# Minibinder substitutions against a Methanomicrobia thioredoxin family protein

Target, a thioredoxin family protein from Methanomicrobia: MKVEIFGPEPSCVECKASLKNAKKAVKELGLDIEVVKKNVISDEGRKLGIALTPALVIDGKVIKLGSVPSKDAVKAAIERMLKMLEEEIEVVNTRIKELRR

Starting binder: LEEFAAEFKKEKEKADDDEIEELIKRFRRKFLVNFMDERNKFKKRIEELEEEGADPEEIERAREEFLEFNQSKKKKYREFMKEISQ

All structures and effects came from computational predictions, not measurements.

## R29V/K30E/D37L

R29V/K30E/D37L was flagged for a large predicted affinity loss. Binder R29 and D37, on helix 2, had hydrogen-bonded to the backbone of target L29 and M1, respectively, while binder K30 only grazed the target. Valine and leucine side chains cannot make such bonds, but the candidate had no reliable pose in which to check the cause.

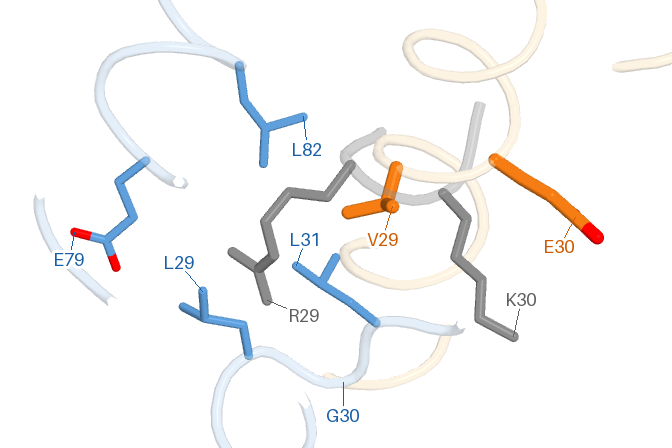
R29V and K30E near target L29, G30, L31 and L82, with old side chains gray, new ones orange and target residues blue. Dashes in these pictures mark polar contacts in a single prediction; the discussion ignores those that don't recur across predictions.

## Y77F

The predicted grip of the Y77F variant neither tightened nor loosened. On binder helix 3, phenylalanine lost tyrosine's hydrogen bond to target E86 but still lay against that residue, suggesting the hydroxyl was dispensable. The parent sequence stayed unchanged.

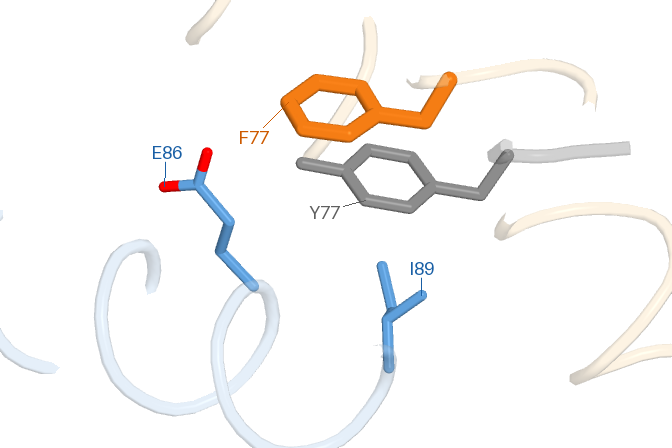
Y77F beside target E86 and I89.

## R28M

R28M was predicted to make a worse binder. Binder R28, on helix 2, had formed a salt bridge with target E86, which uncharged methionine scarcely reached. Losing that charge pair probably explained the drop.

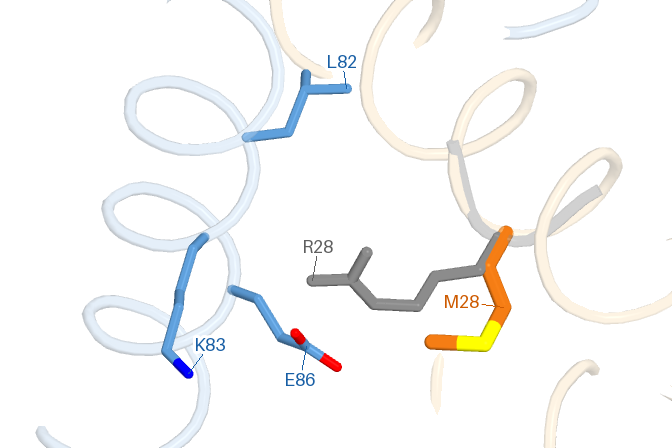
R28M near target L82, K83 and E86.

## R39Y

With R39Y, the modelled binder gripped the target less well. On binder helix 2, tyrosine kept arginine's packing against target L85 but replaced its salt bridge to target E88 with packing and a hydrogen bond. Despite new contacts elsewhere, this acidic site seemed to prefer a positive partner.

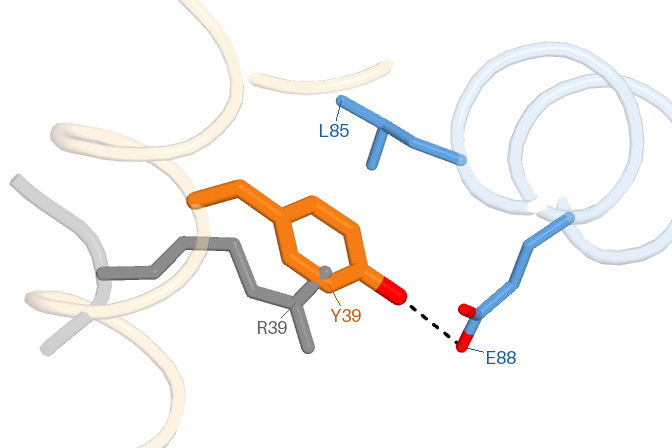
R39Y beside target L85 and E88.

## L67E/Y77F/R78L

The L67E/Y77F/R78L candidate was predicted to bind more strongly than the parent sequence, and replaced it. On binder helix 3, R78 had sat near the like-charged target K97, whereas L78 packed against target I89. Binder F77 touched target I89 as well as E86, and binder position 67 had no lasting contact in either form. With Y77F neutral alone, exchanging repulsion for hydrophobic packing at 78 was a plausible cause, though it was not isolated.

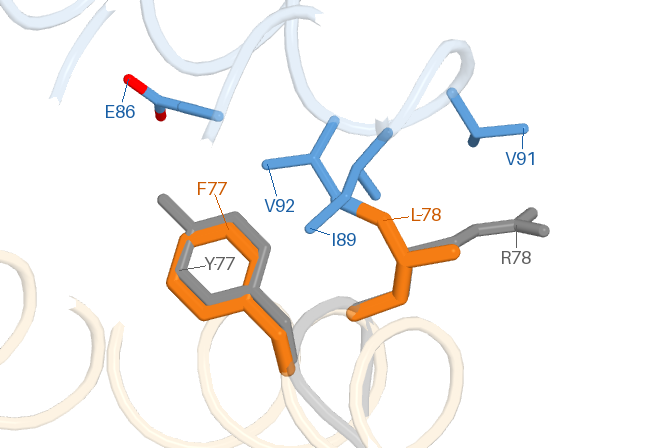
Y77F and R78L near target E86, I89, V91 and V92, with the old binder overlaid on the new pose.

## R28D/K30D/K74F

With R28D/K30D/K74F, the binder was expected to bind far less avidly, and no dependable pose emerged. Aspartate at binder 28 would offer a like charge to target E86, the former salt-bridge partner. The candidate also altered binder K30, at the edge of the interface, and binder K74, which had rested on target I89, so the blame could not be assigned.

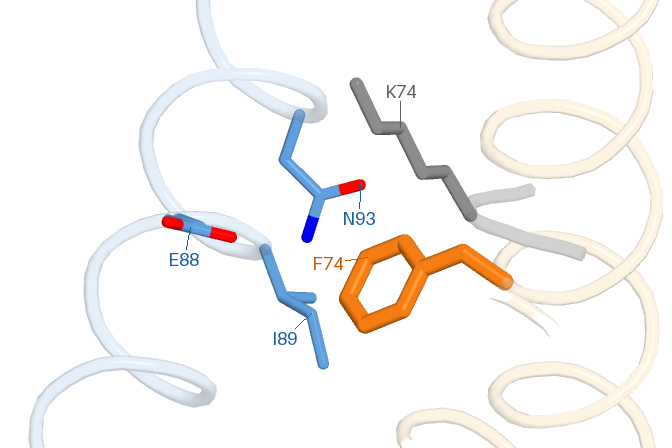
K74F near target E88, I89 and N93.

## F35Q

F35Q drew a flag for a predicted affinity loss. The ring of binder F35, on helix 2, had covered target L85 and I89, while polar glutamine only brushed L85. Binder R39 and L78 also lost their packing on those two residues, so the ring may have supported its neighbours too.

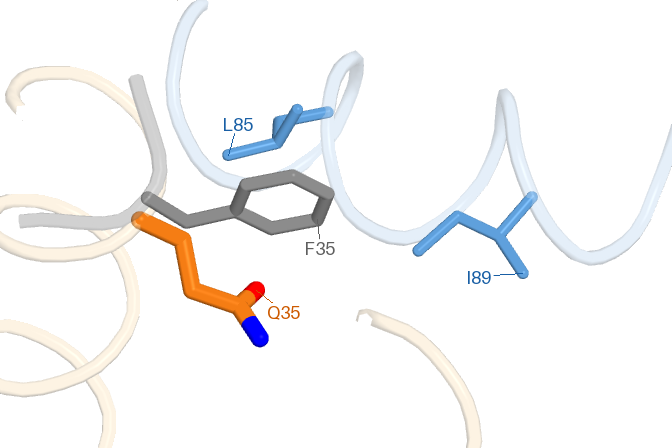
F35Q beside target L85 and I89.

## K82S

K82S left the modelled grip about the same and was not kept. Neither lysine nor serine at this position on binder helix 3 held a persistent target contact, consistent with the lack of effect.

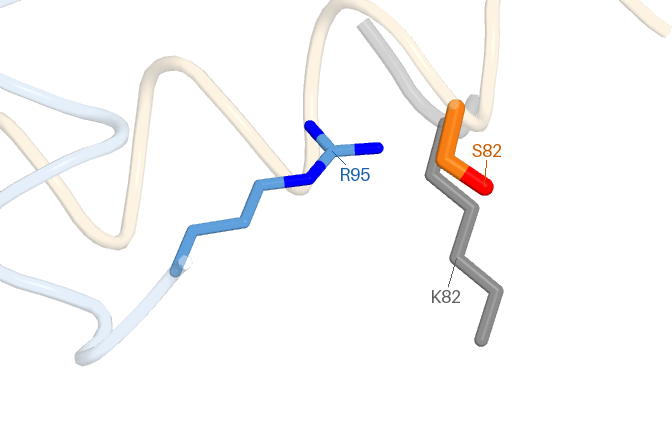
K82S with target R95.

## K30E/V33I/F35L

K30E/V33I/F35L was predicted to be a much worse binder. Binder I33 added target M1 and I33 to valine's contacts with target L31 and L82, and binder position 30 remained marginal. Binder L35, however, hardly reached target L85 and I89, and binder R39 and L78 again lost packing. New salt bridges elsewhere did not rescue the candidate. The resemblance to F35Q suggested that position 35 needed bulk as well as hydrophobicity, although the other substitutions may have contributed.

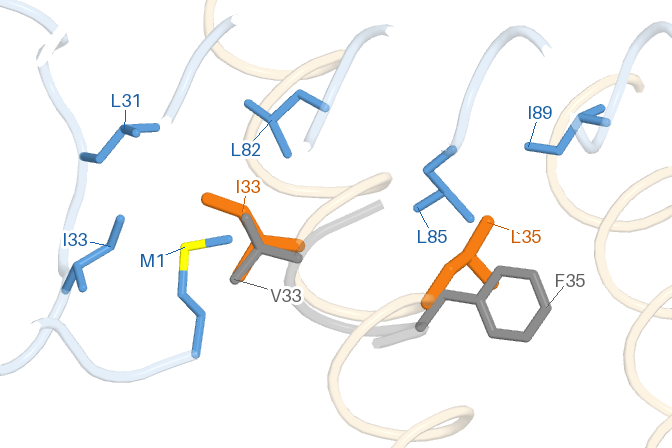
V33I and F35L among target M1, L31, I33, L82, L85 and I89.

## F35Q/L78Y/S85Q

With F35Q/L78Y/S85Q, the predicted grip was far worse. Binder Q35 skimmed target L85 and I89, binder Y78 lost leucine's hold on I89, and binder position 85 stayed out of contact. Binder R39 lost both its packing and its salt bridge to target E88. The drop exceeded that of F35Q alone, perhaps because target I89 lost packing from both substituted side chains.

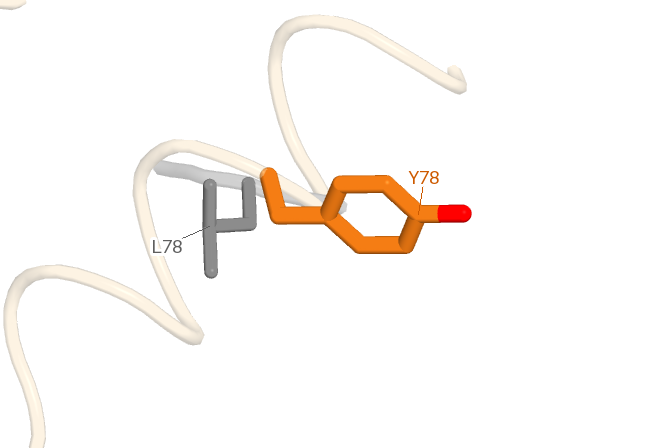
L78Y with the old binder overlaid on the new pose and no target residue close enough to draw.

## K25A/L32H/L78K

K25A/L32H/L78K was computed to bind much more weakly than the parent sequence. Binder L32, on helix 2, had packed against target L82 and L85, but the more polar histidine met target E86 instead. Binder K78 and F77 both lost their hold on target I89, while binder position 25 had no steady contact before or after. Reduced hydrophobic coverage from both helices was the likely cause.

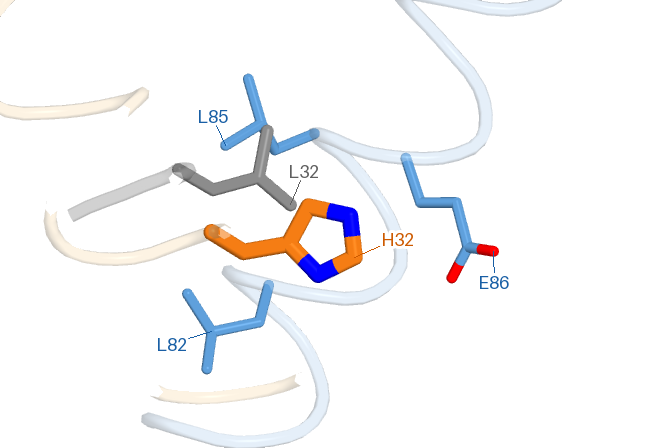
L32H near target L82, L85 and E86.

## K74M

With K74M, the binder was expected to bind more avidly, and this candidate became the parent sequence. On binder helix 3, lysine had packed only against target I89, whereas methionine lay across target E88, I89 and V92. A flexible, uncharged side chain apparently suited this partly hydrophobic stretch of helix, even though binder M36 lost contact with target D59.

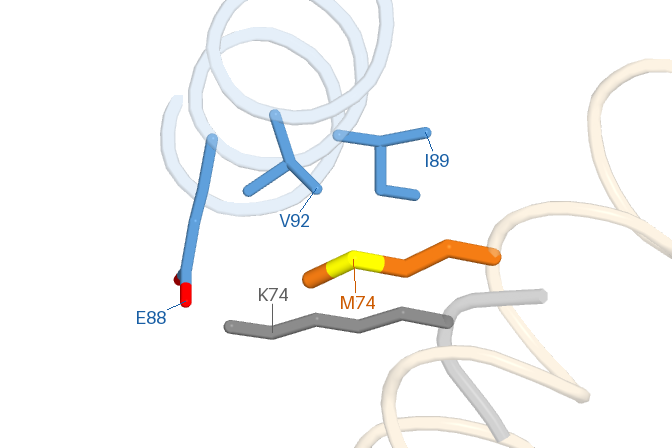
K74M beside target E88, I89 and V92.

## R29M/D37E/L78Y

R29M/D37E/L78Y was flagged for a large loss of predicted affinity. Binder M29 gained packing on target L31 but gave up the hydrogen bond to the target L29 backbone, and binder E37 lost the one to target M1. Binder L78 had by now touched both target I89 and N93, of which tyrosine kept only N93. Any of these losses could have mattered.

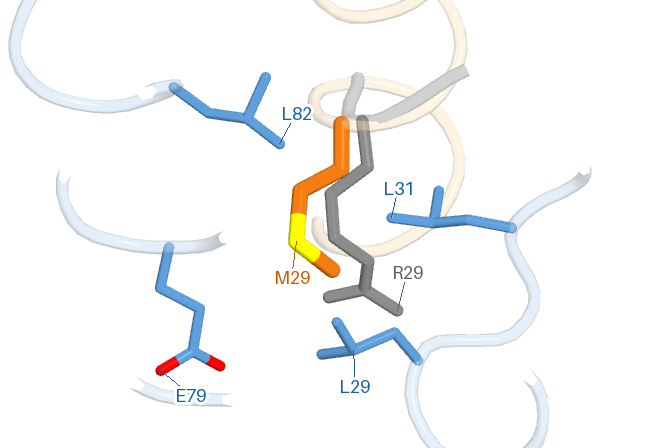
R29M near target L29, L31, E79 and L82.

## K30V/D37E/L78R

The modelled grip of the K30V/D37E/L78R variant loosened sharply. Binder E37 this time kept the hydrogen bond to the target M1 backbone, and binder V30, like lysine, just grazed target G30 and L31. The clearest change was at binder 78, where arginine lost leucine's packing on target I89 and N93, making it the likeliest contributor.

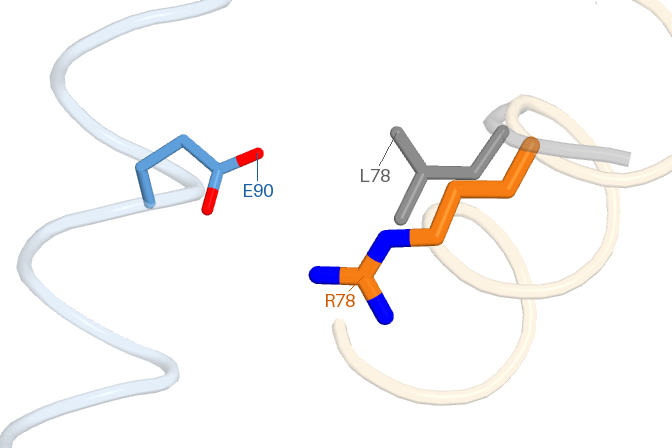
L78R with target E90, the old binder overlaid on the new pose.

## E13A/R29M/E52A

E13A/R29M/E52A was predicted to be a worse binder. Binder positions 13 (helix 1) and 52 (helix 2) had no stable target contact in either form. Binder M29 again traded the backbone hydrogen bond to target L29 for packing on target L31. That was probably a poor exchange, though indirect effects of the alanines remained possible.

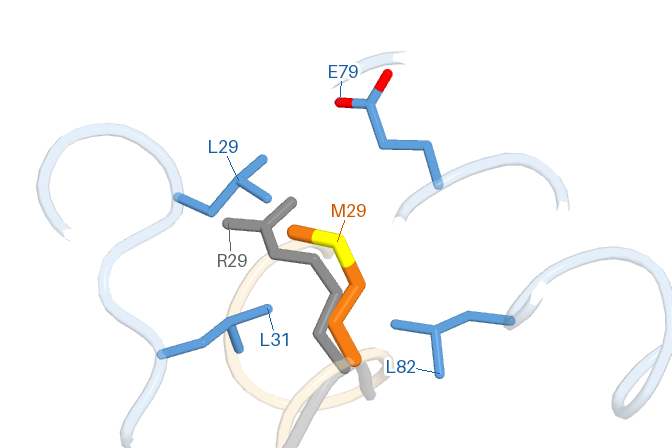
R29M among target L29, L31, E79 and L82.

## R28H/F35E/M36K

With R28H/F35E/M36K, the predicted grip was far worse, and the pose was too uncertain to read. Histidine is a short, mostly neutral replacement for binder R28 opposite target E86. The other substitutions put charges where binder F35 had covered target L85 and I89, and binder M36 had covered target M1, M81 and L85. Burying charge on that hydrophobic surface would probably be costly.

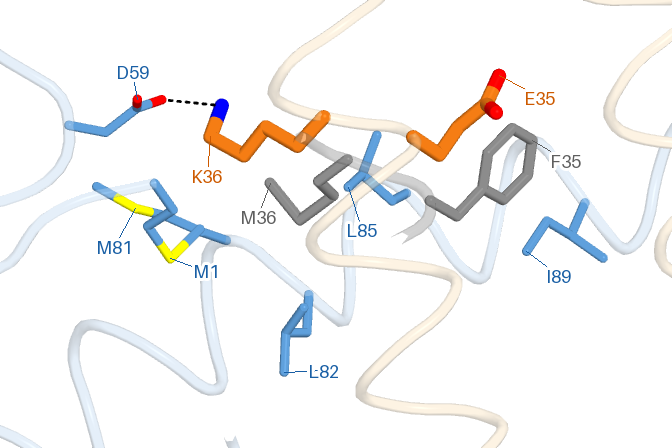
F35E and M36K near target M1, D59, M81, L82, L85 and I89.

## Final design and interface preferences

The best design carried L67E/K74M/Y77F/R78L. It had a confidently modelled interface and was predicted to bind far better than the starting binder.

Final sequence: LEEFAAEFKKEKEKADDDEIEELIKRFRRKFLVNFMDERNKFKKRIEELEEEGADPEEIERAREEFEEFNQSKMKKFLEFMKEISQ

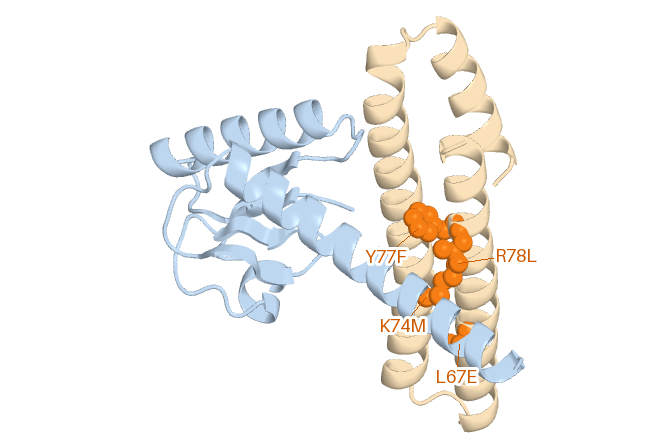
The final complex, with the target pale blue, the binder pale orange and side chains that differ from the start as orange spheres.

The predictions favored hydrophobic coverage of the target helix bearing L82, L85, I89 and V92. Binder helix 2 supplied L32, V33, M36 and the large ring of F35, with V33 and M36 also reaching target M1. Helix 3 extended the coverage with flexible M74, aromatic position 77 and aliphatic L78.

Around this core, the predictions favored arginine at binder 28 and 39, paired with target E86 and E88. The best design also kept hydrogen bonds from binder R29 and D37 to the target backbone and from binder N40 to target D59, although these were never tested singly.

The changes to avoid, by these predictions, were removing either salt bridge and putting a smaller or polar residue at binder 35. Histidine at binder 32, lysine at 36, and charged or aromatic replacements for L78 also accompanied predicted losses, but only in combination with other substitutions.